# Mutational analysis of a minibinder against a YqcC-like protein

The target was a YqcC-like domain-containing protein from Chromatiales.

Target sequence: MPEDYQELSRHLQRLEEELLAVGWWSDTPPDDHAMASTAPFCHDRMDFHQWLQWVLIPGFERLIEQQSALPKECAIAPMAEMAWREEDPVRVRNLVRILRDIDRQVSDP

Starting binder sequence: MSLDELVARALTASMELGPEGPSPAIRRALLAIIRARSEEEAERVLRELEREHPEDYEEMKEIFYRDR

Backbone model:
């Protein structure tokens, strides 16, 4: 396994561990049924941490496992900074740092 | 197109559109492709999106099928 994939895999593991630590890891994926709900306060959008857990991490892990080409550009950390701008900065600090490491690893391999 | 290539394209499209940018139909389709266990399953997701949400499919297609 190329060293670049191993580095990315380690960053993804760090991301999962930090999401767990801050309470943003769920055993249940977002469901079309729940997302299509008409309840007034229903979340019809995917939260950023859900997107990390169910889209980003599994997507990269699959590509790494099969040694497939990675995306050439990755700018997830700026998205996280916007999405979490109203969160406690101390709580999300490590998440943003890990996402910066992922961005760098993918964009500047 | 192989399952790995479909997954790579879905991941790229998801990052470019962002978690809040695409419609619910596009988000569900991209998630389903990332989780698909076969090429046939992933391609079925694309066909269903085209059939049931053609405007969303056209929007996603511009990014998803972008050549290198």
């Amino acid at each position: 396994m190329p060293e670049d994939y191993q580095e990315l895999s380690r960053h993804l593991q760090r991301l999962e561990e930090e999401l767990l630590a801050v309470g943003w890891w769920s055993d249940t994926p977002p469901d079309d049924h729940a997302m299509a709900s008409t309840a007034p306060f229903c979340h019809d959008r995917m939260d950023f941490h859900q997107w990390l857990q169910w889209v980003l991490i599994p997507g990269f892990e699959r590509l790494i496992e099969q040694q497939s080409a990675l995306p050439k550009e990755c700018a997830i950390a700026p998205m996280a900074e916007m999405a979490w701008r109203e969160e406690d900065p101390v709580r999300v600090r490590n998440l943003v740092r890990i996402l910066r490491d992922i961005d760098r690893q993918v964009s500047d391999p | 197109m192989s399952l790995d290539e479909l997954v790579a394209r879905a991941l790229t499209a998801s990052m470019e559109l962002g978690p809040e940018g695409p419609s619910p139909a596009i988000r569900r389709a991209l998630l389903a492709i990332i989780r698909a266990r076969s090429e046939e399953e992933a391609e079925r997701v694309l066909r269903e999106l085209e059939r049931e949400h053609p405007e969303d499919y056209e929007e996603m297609k511009e990014i998803f099928y972008r050549d290198r």

All structures and binding effects described here were predicted computationally, and none was measured.

## 1. A8I and R28H

Under A8I and R28H, predicted binding was essentially unaffected. In the binder's first helix, Ile8 kept alanine's contact with target Leu63 and added Ala69. In the second helix, His28 gave up arginine's salt bridge to target Asp32 and only grazed His33. Gain and loss may have cancelled, and the starting design remained the template.

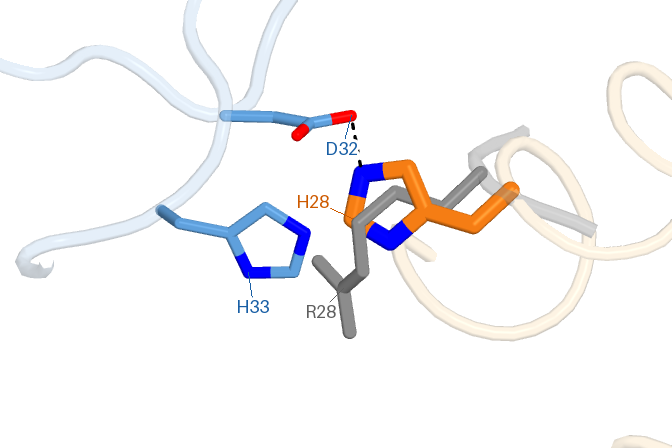
R28H near target Asp32 and His33, with the old side chain gray, the new one orange and target residues blue. Each close-up shows one of several predicted models, with close polar atoms joined by dashes; the text follows the consensus of the predictions, so the two can differ.

## 2. L31R

Compared with the template, L31R produced roughly equivalent predicted binding. This second-helix position exchanged a contact with target Trp54 for one with Val55 and a salt bridge to Asp32, while binder Arg28 stopped resting against Asp32. The trade appeared even, and the template was unchanged.

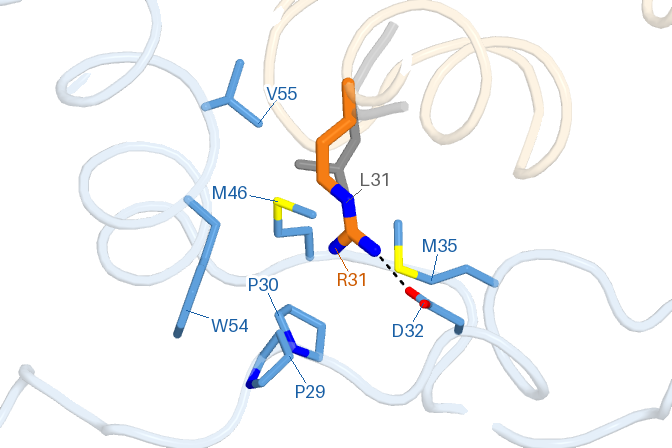
L31R with target Asp32, Trp54 and Val55.

## 3. A8L

Predicted affinity following A8L turned out higher. Whereas alanine had reached only target Leu63, leucine also met Ala69, Leu70 and Pro71. Branching farther from the backbone than isoleucine, it probably covered this nonpolar patch more fully. The candidate became the template.

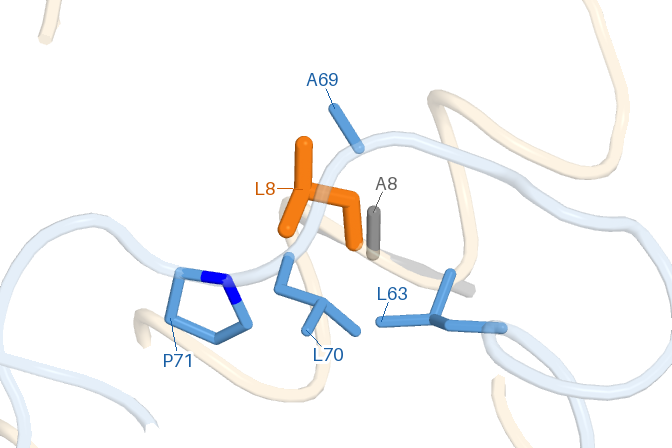
A8L among target Leu63, Ala69, Leu70 and Pro71.

## 4. A36T and I63A

In the A36T and I63A variant, the modelled interaction was strengthened. Binder loop residue 36 kept its backbone hydrogen bond to target Arg62, and binder position 63, in the fourth helix, made no lasting target contact in either form. Binder Arg37, however, now formed a salt bridge with target Glu65 and lay against Arg62 despite their like charges. The benefit may therefore have been indirect, though neither mutation could be credited alone. Both were carried forward.

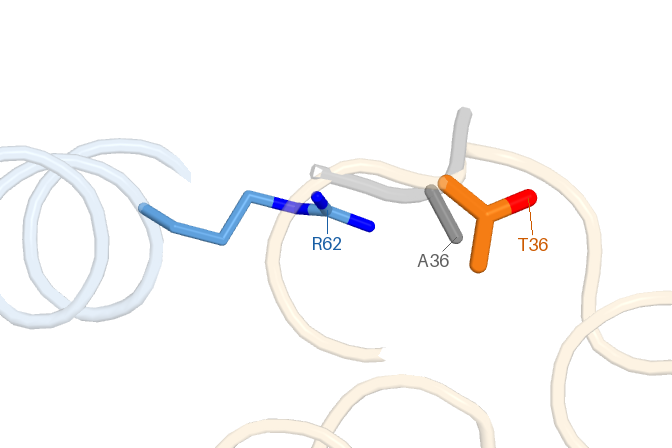
A36T beside target Arg62.

## 5. S14D and E20D

Where S14D and E20D were made, predicted affinity slipped. First-helix Asp14 preserved serine's hydrogen bond to target Trp51 but brought a carboxylate against nonpolar Val55. In the following binder loop, the shorter Asp20 largely lost glutamate's contact with target Arg45, and binder Arg27 lost its hydrogen bond to the target's Asp44 backbone. Any of these could have contributed, and the candidate was discarded.

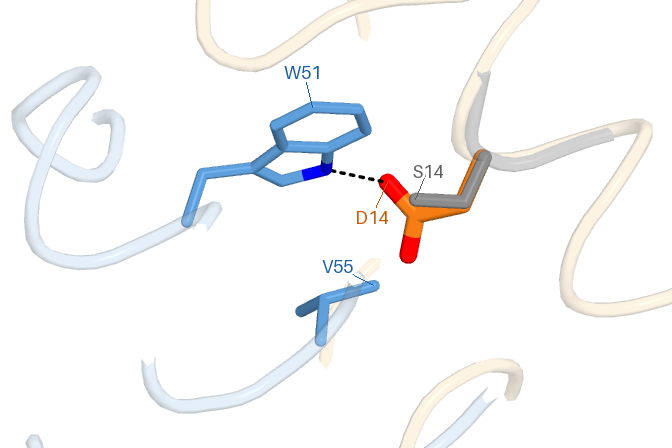
S14D beside target Trp51 and Val55.

## 6. L3V and R37A

Under L3V and R37A, computed binding was worse. Position 3, in the binder's first helix, only brushed target Arg62 before and after. Ala37 lost the salt bridge to target Glu65 and most of the contact with Arg62, making it the more obvious, though unproven, cause. The template was retained.

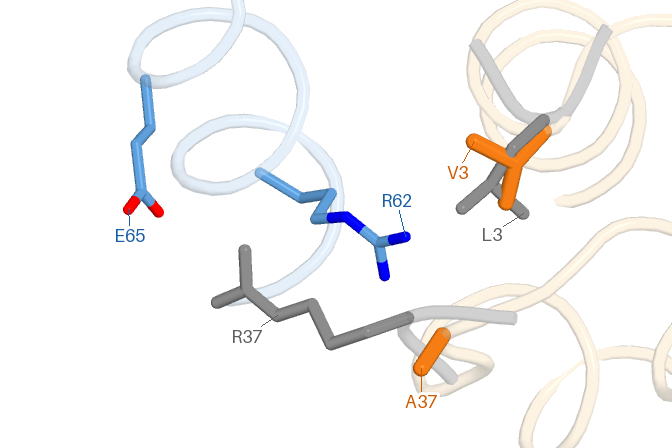
R37A and L3V with target Arg62 and Glu65.

## 7. E20Q and R37Q

Relative to the template, E20Q with R37Q gave about the same predicted binding. Binder Gln37 also forfeited the bridge to target Glu65, while Gln20 replaced contact with target Arg45 by a hydrogen bond to the Met46 backbone. Either the new bond compensated or the bridge was less important than the previous candidate implied. Neither mutation was kept.

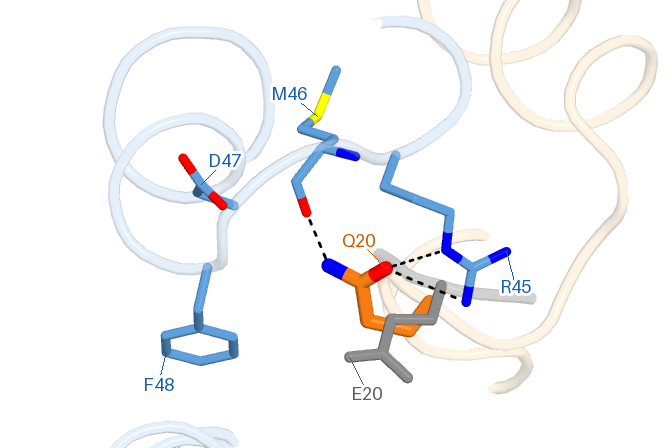
E20Q near target Arg45, Met46, Asp47 and Phe48.

## 8. L11S

Predicted affinity following L11S was far lower. Leu11, in the binder's first helix, had nestled against target Leu56, Gly59 and Phe60, whereas the serine variant could not be placed reliably on the target. A small polar side chain presumably left this hydrophobic site unfilled. Leucine was retained.

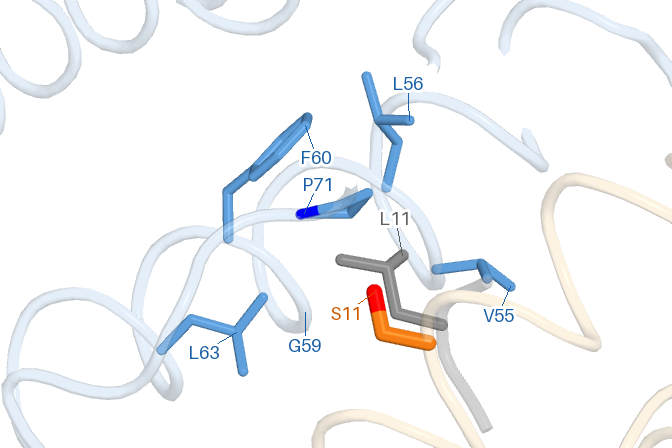
L11S with target Leu56, Gly59, Phe60 and their neighbours.

## 9. L31D and R68Q

In the L31D and R68Q variant, the predicted interaction was weakened. Binder Asp31 lost leucine's by now marginal contacts with target Trp54 and Val55, and its charge may have suited the nearby acidic target loop poorly. At the binder's C-terminus, Gln68 lost the backbone hydrogen bond to target Lys72. The two effects were inseparable, and the template stood.

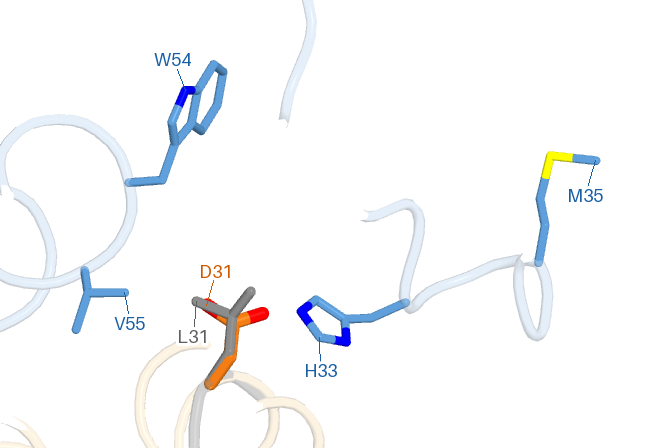
L31D near target Trp54 and Val55.

## 10. L31I and R68W

With L31I and R68W, the binder's modelled affinity fell. Ile31 lay more closely against target Val55, and Trp68 preserved the backbone bond to target Lys72, so the contacts did not explain the decline. This candidate and the previous one both removed binder Arg68, hinting that its side chain mattered. The pair was rejected.

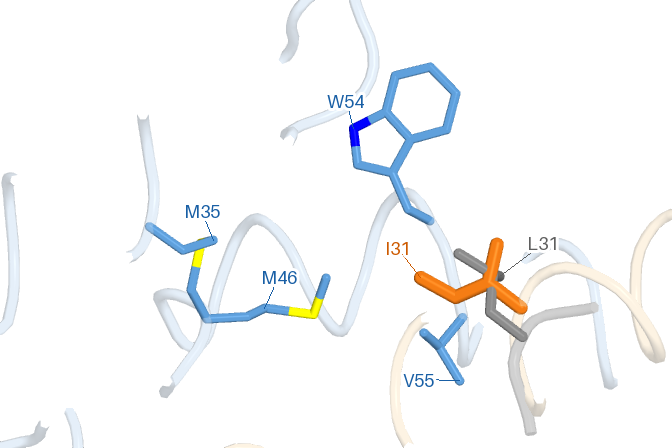
L31I near target Met46, Trp54 and Val55.

## 11. V7D and R28I

Under V7D and R28I, predicted binding was much worse. First-helix Val7 had rested against target Arg62 and Leu63; aspartate formed a salt bridge with Arg62 but abandoned Leu63. Binder position 28 remained peripheral. The binder shifted on the target, losing its Arg27 bond to the target's Asp44 backbone and its Arg37 bridge to Glu65. The new ion pair seemed a poor substitute for nonpolar contact, although R28I may have contributed. The template was unchanged.

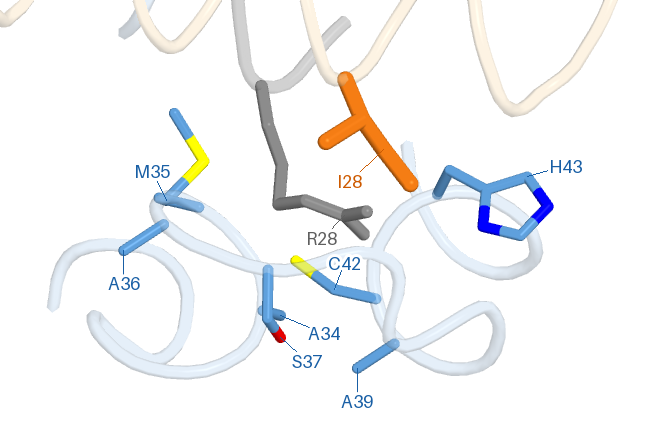
R28I near target Ala34, Ala36 and Cys42.

## 12. S23T and L31R

Against the template, S23T with L31R produced tighter predicted binding. Binder loop position 23 stayed clear of the target. Arg31 replaced leucine's glancing contacts with a firmer one to target Val55 and a salt bridge to target Asp31, which binder Arg27 also engaged. Arginine plausibly suited this boundary between nonpolar and acidic surfaces. Since L31R alone had been neutral, the gain may have depended on Thr23 or on the mutations adopted in between. This candidate became the template.

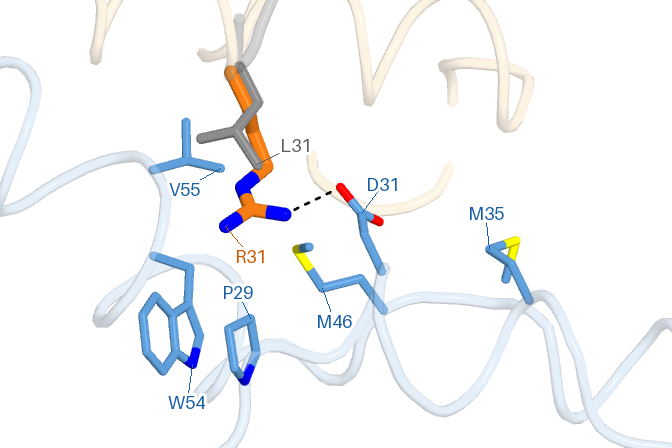
L31R with target Asp31, Trp54 and Val55.

## 13. V7I and I34F

Computed affinity following V7I and I34F proved much lower. Binder Ile7 kept valine's partners, target Arg62 and Leu63. In the second helix, Phe34 retained the backbone bond to Arg62 but moved from target Pro58 to Val55 and Gly59. Binder Arg31 lost Val55 and switched from target Asp31 to Asp32, while binder Arg68 released Lys72. The ring may have crowded its neighbours, but V7I could not be excluded. Both mutations were dropped.

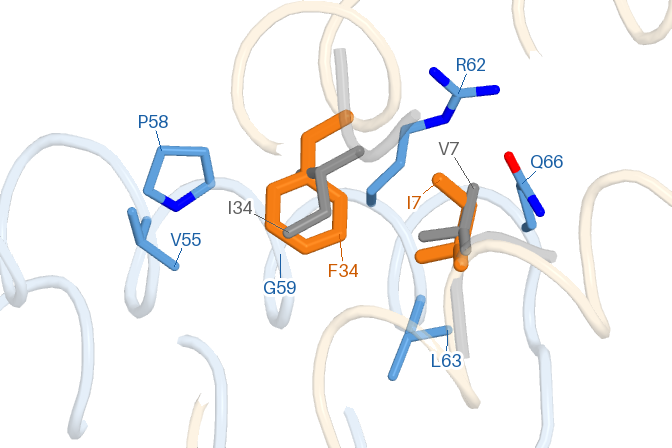
I34F and V7I with target Val55, Pro58, Gly59, Arg62 and Leu63.

## 14. T12S and P22M

In the T12S and P22M variant, the predicted interaction grew stronger. First-helix position 12 only skimmed target Pro71 in either form. Binder loop residue Pro22 had made no lasting contact, but methionine reached target Val55. Binder Leu11 also gained target Leu63 and Pro71, while Met15 exchanged Pro71 and Ile76 for Cys74. Added hydrophobic coverage was a plausible explanation, although neither mutation was tested alone. Both entered the template.

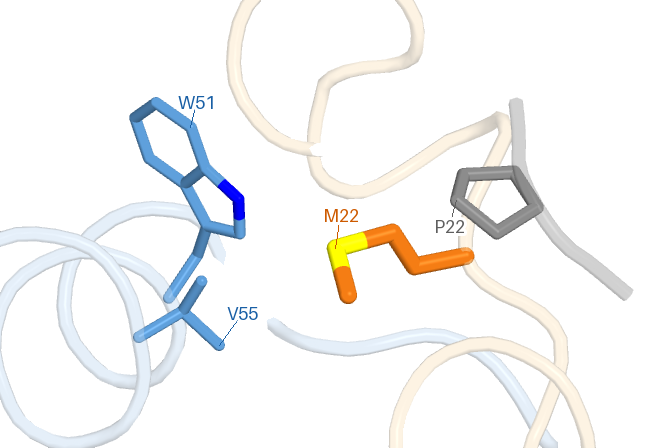
P22M beside target Trp51 and Val55.

## 15. V7I and P19L

Where V7I and P19L were introduced, predicted affinity declined. Ile7 again matched valine's contacts. In the binder's loop, Leu19 kept target Phe48 and Trp51 but traded Met46 for Asp47. Binder Leu11 lost target Leu63 and Pro71, and Met15 left Phe60 while regaining Pro71 and Ile76. Losing proline's rigidity may have unsettled the adjoining helix, although V7I, common to two weaker candidates, was also suspect. The template was kept.

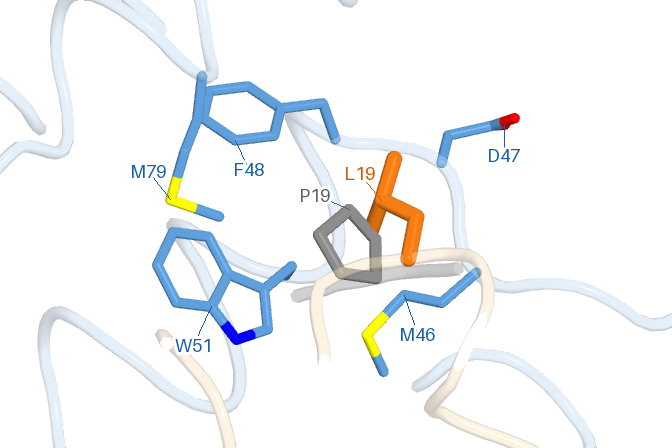
P19L with target Met46, Asp47, Phe48 and Trp51.

## 16. L8E and S14R

Under L8E and S14R, expected binding was far worse, and no reliable binding arrangement emerged. Glutamate put a charge where binder Leu8 had covered target Leu63, Ala69, Leu70 and Pro71. Arginine added bulk and charge where Ser14 had lightly touched target Trp51 and Val55. Either could have disrupted these nonpolar surfaces, and neither was adopted.

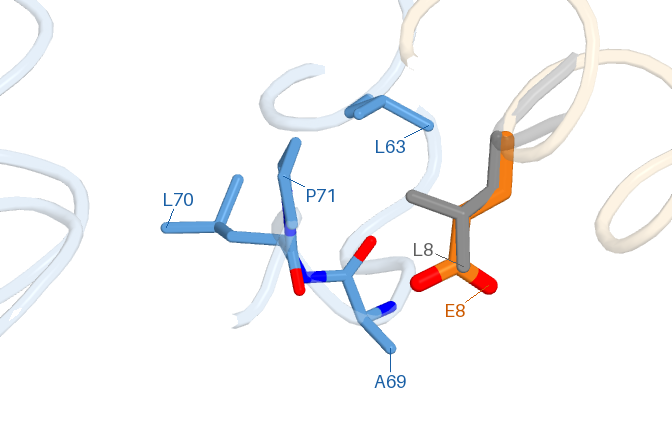
L8E, overlaid on the template's pose, with target Leu63, Ala69, Leu70 and Pro71.

## The resulting design and the target's preferences

Candidate 14 was the best overall, combining A8L, T12S, P22M, S23T, L31R, A36T and I63A. Its interface was modelled with confidence, and its predicted binding was far better than that of the starting design.

Final binder sequence: MSLDELVLRALSASMELGPEGMTPAIRRALRAIIRTRSEEEAERVLRELEREHPEDYEEMKEAFYRDR

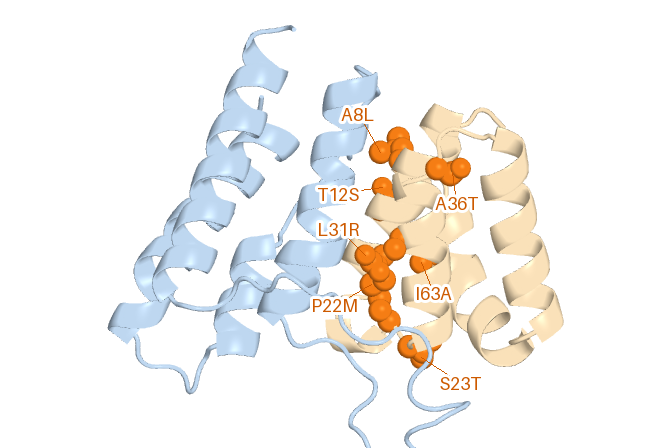
The final complex, with the target pale blue, the binder pale orange and side chains differing from the start as orange spheres.

The predictions favored a hydrophobic face on the binder's first helix, with Val7, Leu8, Leu11 and Met15 covering the target surface around Trp51, Leu56, Phe60, Leu63 and Pro71. Single mutations supported leucine at positions 8 and 11 most directly. Binder Pro19, Met22 and Ile34 extended this nonpolar coverage to target Phe48, Val55 and Pro58.

At the margins, the favored design placed arginines near the target's acidic residues, with binder Arg27 bridging to Asp32 and Arg37 to Glu65, although the latter was replaceable in one candidate. Binder Arg31, whose salt bridges varied between models, finally lay against target Val55 and hydrogen-bonded to the Trp54 backbone. The binder's own backbone held target Arg62 through residues 34 and 36, and Lys72 through residue 68.

The predictions argued most clearly against a small polar residue at binder position 11. On the less certain evidence of paired mutations, they also disfavored charge at positions 7, 8 and 14, aspartate or isoleucine at 31, larger side chains at 7 and 34, and replacement of Pro19 or Arg68.